# Shaping an antibody Fv against a protein adenylyltransferase

The target was a protein adenylyltransferase, or possibly one domain of it. Its site was a mostly helical surface, mixing charged and hydrophobic side chains, with adjoining loops.

Target sequence: MATTYNVSYLRTKFSDKIKRILKKHESELREKCGIKEIGVFGSYMRGKEKKGSDIDILVEFYPDAGMDLITFVELEKYLSDLLGVKVDLVMKSALKPQIGKHILKGAVYI

Starting Fv: VH: QVQLVQSGAEVKKPGASVKVSCKAFGYTFTDSNIHWVRQAPGQGLEWVGWINPEIGYTRYAQKFQGRVTMTRDTSISTAYMELSRLRSDDTAVYYCARGPSLSSNYIDSWGQGTMVTVSS VL: DIQMTQSPSSVSASVGDRVTIACQASQYIRKTLNWYQQRPGKAPQLLIYKASSLYSGVPSRFSGSGSGTDFTLTINSLQPEDFATYYCQQNYGLLATFGGGTKLEIK

Folding the sequences together gives this model.
Amino acid sequence: MATTYNVSYLRTKFSDKIKRILKKHESELREKCGIKEIGVFGSYMRGKEKKGSDIDILVEFYPDAGMDLITFVELEKYLSDLLGVKVDLVMKSALKPQIGKHILKGAVYI
Amino acid sequence: QVQLVQSGAEVKKPGASVKVSCKAFGYTFTDSNIHWVRQAPGQGLEWVGWINPEIGYTRYAQKFQGRVTMTRDTSISTAYMELSRLRSDDTAVYYCARGPSLSSNYIDSWGQGTMVTVSS
Amino acid sequence: DIQMTQSPSSVSASVGDRVTIACQASQYIRKTLNWYQQRPGKAPQLLIYKASSLYSGVPSRFSGSGSGTDFTLTINSLQPEDFATYYCQQNYGLLATFGGGTKLEIK
């Protein structure tokens, strides 16, 4: 119980830190990059992340955002620096149908 | 009241470097990005780059990539811009500037400007 | 980098005139376009943000419009204090760019 609680507490604190940082910067990201929705998914949201694992961030852009590849790469780098962990940035529109259903159900949007 | 106070005028020779400082007052320094903008005498405004003072992330205009470095010291609420390998066409007033929050994509406060003169 | 083309480079007008200044982006920037006024010897001052939102304290004779790539600043009923240079500025993505400026001269 105590050992399980401590590990769960640490995983919860890390996930809460990630969400807090993203929430603090939410308006910046929406205004500057045309982001309609942004969320966290994958092992970090299930509390199963390993030390040094990438964090999976799901993003949806407005149809008229005009996002290019260079801006997308820089956004991923910016988010990695902001969160202090390597970010795998994933566009909602790039999800394969079968995998996409599971990711969308498990994502926590901010 | 928000205020940005810049270091004094500089005279430099070609090939040297200059480092301009910008001290912030009247707001939480890490809550807004700092932009650097220059204006050569009689010319228009030219964006140099920005820094997120919370994390130190920077982006520079392509023209300055490799010659400019933007840094900050959050303990004294101060941002810095260093421009290296100076040339005569770097002669300009250099402004620091900020918006009201990290989410803003506009500038509502400007420093007084720092004249940098590059002459042989 | 996104290029901003501002026109005209200068304009002469009389007090009471309506003046229109145009700004065009080299790619789609939604409404992330701002307008600044710079009087001689002064730092720029914000007029319009997000293409059409009037900044606090700016007279209502200033208005902005546009989206995407084409944007316009309009000054209705020009006043003597409007003699200045005007700049558009985009801040889309993680970069920013100013237009070349429009010098407004009062006849």

Numbering runs sequentially along each chain. Binder residues are marked VH or VL, and unmarked residues are the target's. Every structure and effect on binding was computed, from a prediction model's assessment of the interface, rather than measured. Each step modified the baseline, the best design up to that point.

## Step 1: VH S104 to G; VL T32 to P, Y92 to D

The replacements were S to G at VH position 104, T to P at VL position 32 and Y to D at VL position 92. The serine had grazed K32 and the threonine E31, while the tyrosine lay against A65 and hydrogen-bonded to its backbone.

Predicted affinity fell sharply, and no reliable pose emerged. Losing the ring or straining a loop with proline could have been responsible.

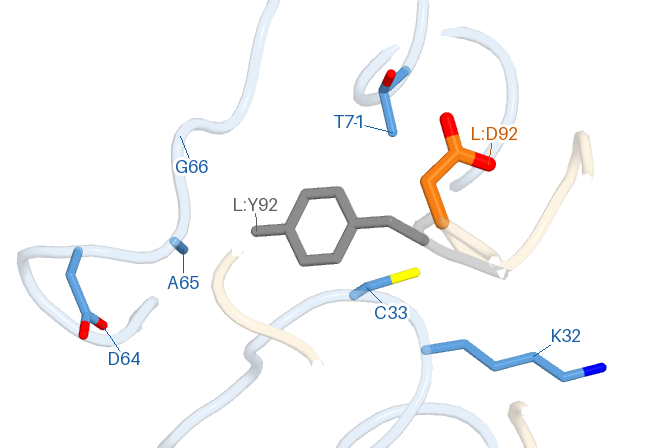
VL Y92 to D, overlaid on the earlier pose near K32 and A65, with the old side chain gray, the new orange and target residues blue. Only one of the repeated predictions is pictured each time, with dashes for its possible hydrogen bonds; the text counts only contacts that most of the models share.

## Step 2: VH R59 to H; VL G93 to P, L94 to I

This step combined R to H at VH position 59, G to P at VL position 93 and L to I at VL position 94. The arginine had formed a salt bridge with E74, the glycine a backbone hydrogen bond with K32, and the leucine contacts with E74 and Y78.

The set was predicted to be severely damaging, leaving the pose uncertain. Proline restricts the backbone and lacks an amide hydrogen, so it may have disrupted the bond to K32.

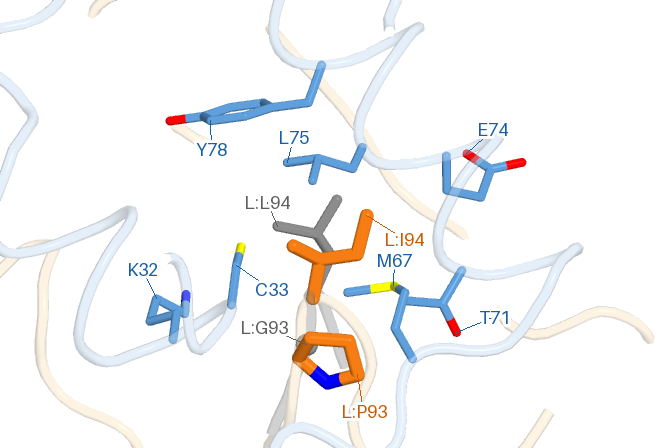
VL G93 to P and L94 to I near K32, E74 and Y78.

## Step 3: VH E54 to V; VL L94 to M

E to V at VH position 54 replaced a salt-bridge partner of K24, and L to M at VL position 94 altered the residue against E74 and Y78.

Predicted affinity decreased greatly. Without a dependable pose, contacts could not show which replacement mattered.

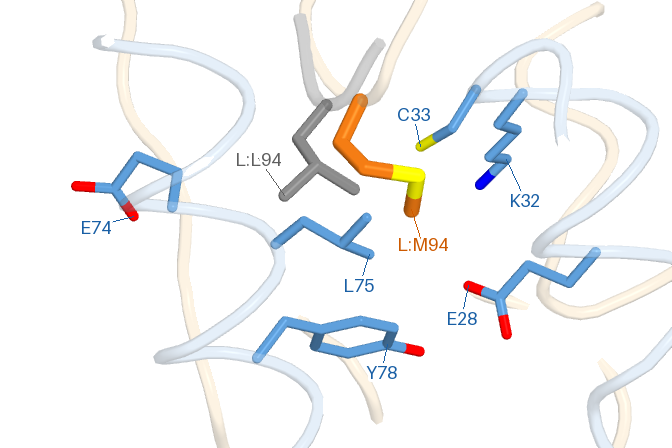
VL L94 to M, overlaid on the earlier pose beside E74 and Y78.

## Step 4: VH E54 to A, Y57 to Q

VH received E to A at position 54 and Y to Q at position 57. The glutamate had paired with K24; the tyrosine had hydrogen-bonded to E74 and rested on K77 and Y78.

The pair was predicted to be strongly deleterious, and the Fv could not be placed confidently. Glutamine can hydrogen-bond but probably could not replace the ring's broad surface.

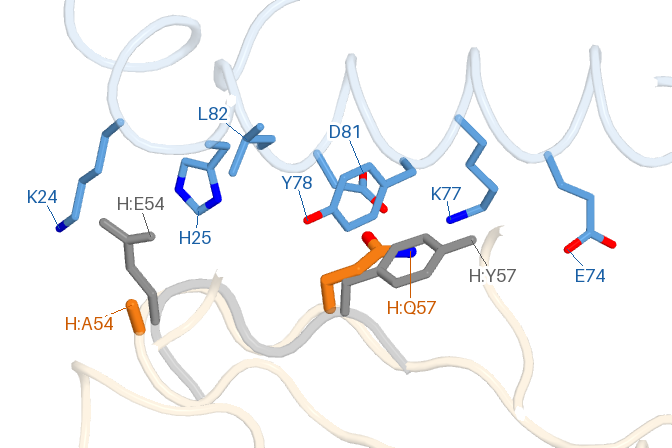
VH E54 to A and Y57 to Q near K24, E74 and Y78.

## Step 5: VL Y92 to F, G93 to L

VL received Y to F at position 92 and G to L at position 93. The old residues had hydrogen-bonded to the backbones of A65 and K32, respectively.

Predicted affinity rose, and this became the baseline. The phenylalanine lost its hydrogen bond but contacted K32, G34 and A65. The leucine kept the backbone bond and reached C33 and T71. Elsewhere, VL L94 met C33 and the VH L102 backbone bonded to K32. Added nonpolar packing plausibly drove the gain.

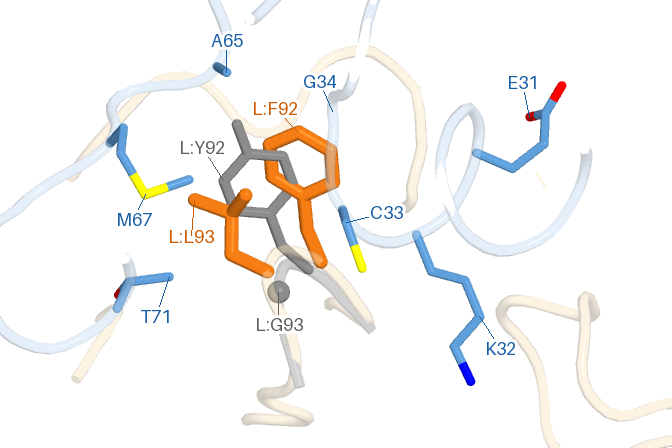
VL Y92 to F and G93 to L near K32, C33, A65 and T71.

## Step 6: VH S103 to H; VL F92 to E, L93 to Y

S to H at VH position 103 accompanied F to E at VL position 92 and L to Y at VL position 93. The serine had touched S27 and E28, and the VL pair had covered K32, C33, G34, A65 and T71.

Predicted affinity decreased. The histidine retained E28, and the tyrosine gained A65, M67 and a bond to the G66 backbone, but the glutamate only brushed E31 and K32. Losing the ring at VL position 92 may have outweighed those additions.

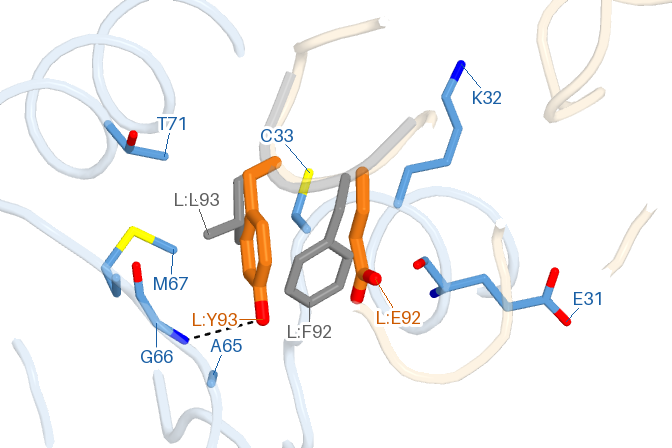
VL F92 to E and L93 to Y near K32, G66 and M67.

## Step 7: VH L102 to P; VL N91 to S, F92 to Y

Next came L to P at VH position 102, N to S at VL position 91 and F to Y at VL position 92. The leucine backbone had bonded to K32, the asparagine had grazed it, and the phenylalanine had covered K32, G34 and A65.

Predicted to be beneficial, all three were carried forward. The tyrosine kept the ring contacts and recovered the A65 hydrogen bond, a possible source of the gain. The proline only brushed E28, and the serine K32. VH E54 lost its salt bridge to K24, suggesting that it was dispensable here.

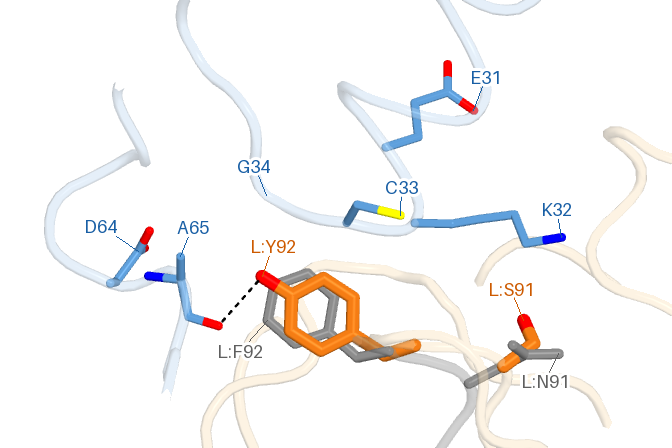
VL N91 to S and F92 to Y near K32, G34 and A65.

## Step 8: VH N52 to Y, N105 to T

The VH replacements were N to Y at position 52, which had no consistent target contact, and N to T at position 105, which lay against K32.

A large fall in predicted affinity followed, although the tyrosine hydrogen-bonded to H25 and the threonine still met K32. The contacts did not explain it.

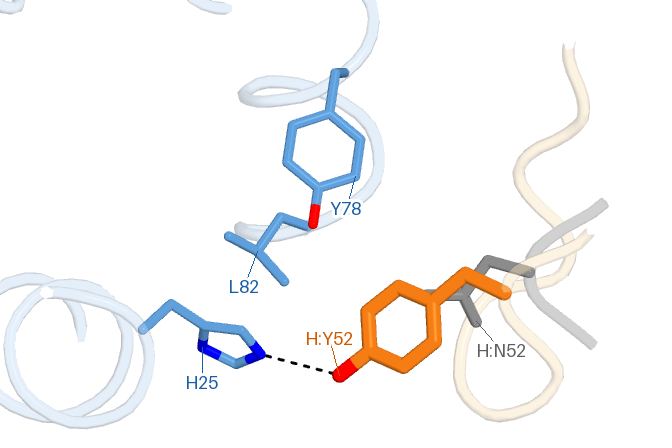
VH N52 to Y near H25, Y78 and L82.

## Step 9: VH T58 to H, R59 to W

In VH, T to H at position 58 was paired with R to W at position 59. The threonine had skimmed E74 and K77, and the arginine had rested against E74.

This was predicted to be highly damaging, with no trustworthy pose. A bulky, neutral tryptophan may have suited the acidic E74 less well than a flexible cation.

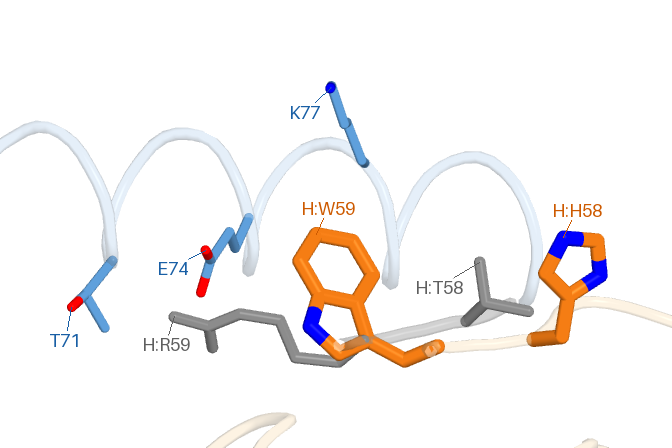
VH T58 to H and R59 to W near T71, E74 and K77.

## Step 10: VH G99 to D; VL I29 to V

G to D at VH position 99 and I to V at VL position 29 changed two residues without persistent target contacts.

The pair was predicted to be neutral, and the baseline stayed. The aspartate only grazed K32 and the valine made no lasting contact, consistent with little net effect.

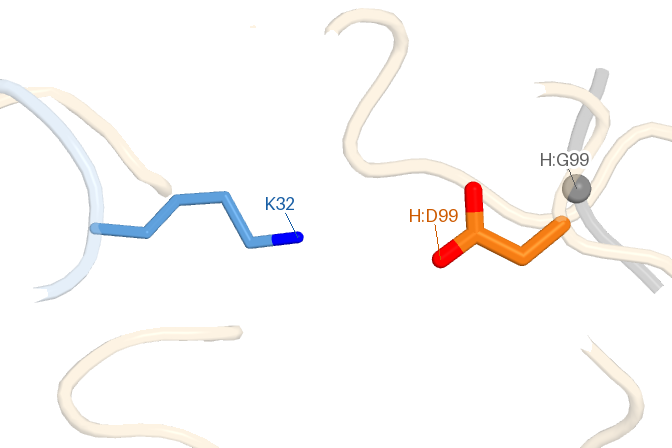
VH G99 to D near K32.

## Step 11: VH N52 to Y, N105 to T; VL I29 to V

N to Y at VH position 52 and N to T at VH position 105 were joined by I to V at VL position 29. Of the old residues, only VH N105 had steadily touched the target, at K32.

Predicted affinity fell steeply. The tyrosine engaged H25 and Y78 and the threonine kept K32, but VH Y57 lost D81 and VL L94 lost E74. Together with steps 8 and 10, this implicated the VH pair without separating its members.

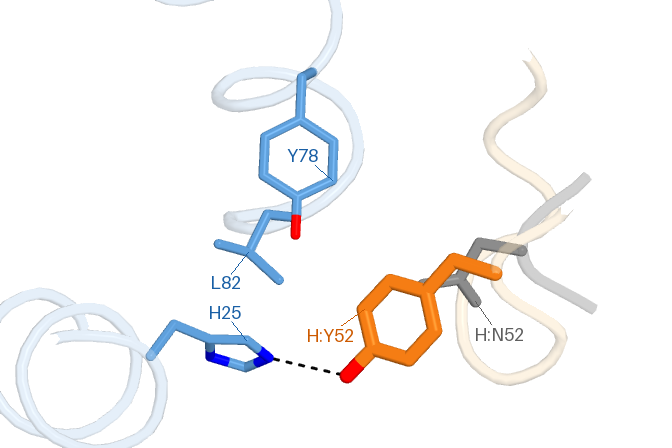
VH N52 to Y beside H25, Y78 and L82.

## Step 12: VH T58 to A, G99 to D; VL L95 to T

This step made T to A at VH position 58, G to D at VH position 99 and L to T at VL position 95. VH T58 had lightly touched E74 and K77; the others had no regular target partner.

Predicted affinity increased, giving a new baseline. None of the new residues held a steady target contact, so any benefit was presumably indirect, perhaps through loop shape.

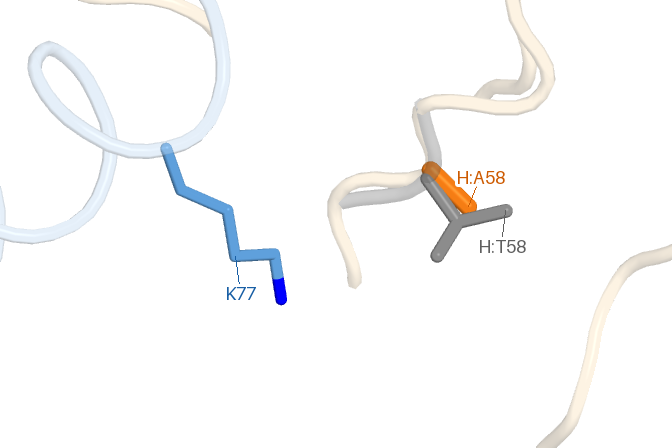
VH T58 to A near K77.

## Step 13: VH R59 to F; VL L94 to V

R to F at VH position 59 came with L to V at VL position 94. Both old residues had contacted E74, and the leucine also C33 and Y78.

The combination was predicted to be severely deleterious, and no clear pose was found. Removing a positive charge and shortening a hydrophobic side chain may both have loosened the fit around E74.

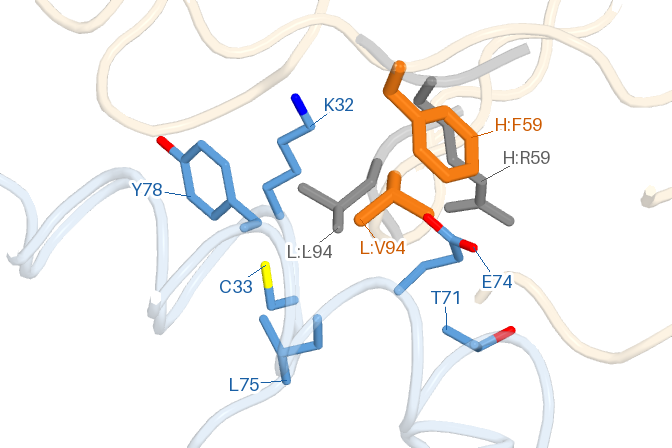
VH R59 to F and VL L94 to V near C33, E74 and Y78.

## Step 14: VH D99 to Y; VL Y92 to G

The replacements were D to Y at VH position 99, which lacked a steady contact, and Y to G at VL position 92, which had covered K32, G34 and A65.

Predicted affinity decreased sharply, and the pose became unreliable. Removing the VL ring and its hydrogen bond was a likely cause, though added bulk in VH could have contributed.

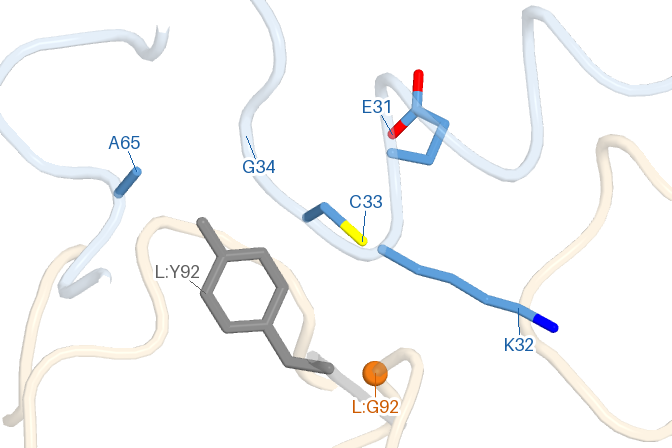
VL Y92 to G near K32, G34 and A65.

## Step 15: VH I55 to F; VL Y28 to R, L93 to F

I to F at VH position 55 was combined with Y to R at VL position 28 and L to F at VL position 93. The isoleucine had contacted Y78, D81 and L82, the tyrosine D64, and the leucine K32, C33 and T71.

Predicted affinity fell far below the baseline's. Both phenylalanines kept the earlier contacts, the VL one adding M67. The new arginine scarcely reached D64, which formed a salt bridge with VL R30. VH Y57 lost K77 and VL T32 lost K32, hinting that the larger rings shifted the fit.

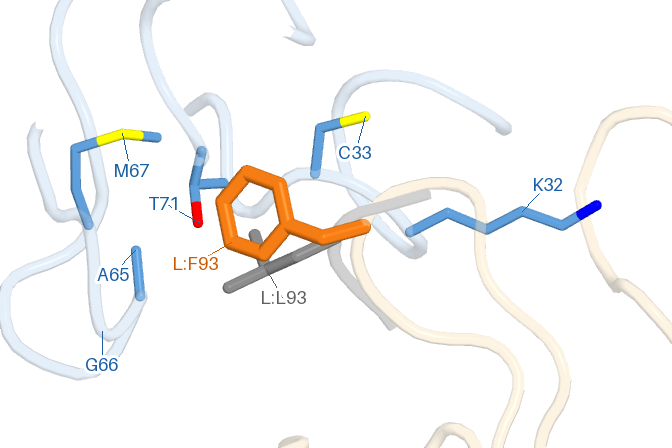
VL L93 to F near C33, M67 and T71.

## The final design and the target's preferences

The best design came from step 12. It carried VH A58, D99 and P102 and VL S91, L93 and T95, with VL Y92 restored. Its predicted affinity was far above the start's, and its interface was modelled with moderate confidence.

Final Fv: VH: QVQLVQSGAEVKKPGASVKVSCKAFGYTFTDSNIHWVRQAPGQGLEWVGWINPEIGYARYAQKFQGRVTMTRDTSISTAYMELSRLRSDDTAVYYCARDPSPSSNYIDSWGQGTMVTVSS VL: DIQMTQSPSSVSASVGDRVTIACQASQYIRKTLNWYQQRPGKAPQLLIYKASSLYSGVPSRFSGSGSGTDFTLTINSLQPEDFATYYCQQSYLLTATFGGGTKLEIK

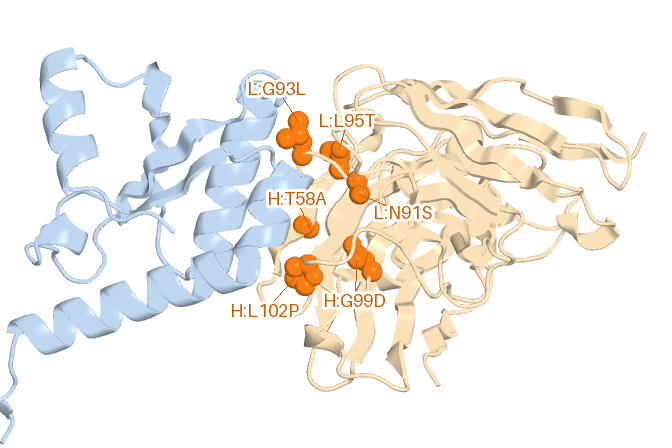
The final complex, target pale blue and binder pale orange, with side chains differing from the start as orange spheres.

The predictions favored three adjacent VL residues: an aromatic at position 92, with tyrosine also bonding to the A65 backbone, leucine at 93 against C33 and T71, and leucine at 94 against C33, E74 and Y78. Aromatic and aliphatic VH W50, I55 and Y57 surrounded Y78, while VH R59 faced E74. VH S104 and N105 and VL T32 helped hold K32, VL K50 paired with E31, and VL Y28 and R30 met D64 and Y62.

The predictions disfavored designs with an acid or glycine at VL position 92, proline or aromatics at VL position 93, even conservative changes to VL L94, rings in place of VH R59, or VH Y52 together with VH T105. Because replacements always came in groups, these preferences remained inferences. Extra contacts alone did not ensure higher predicted affinity; the favored designs added modest packing while keeping the core fit.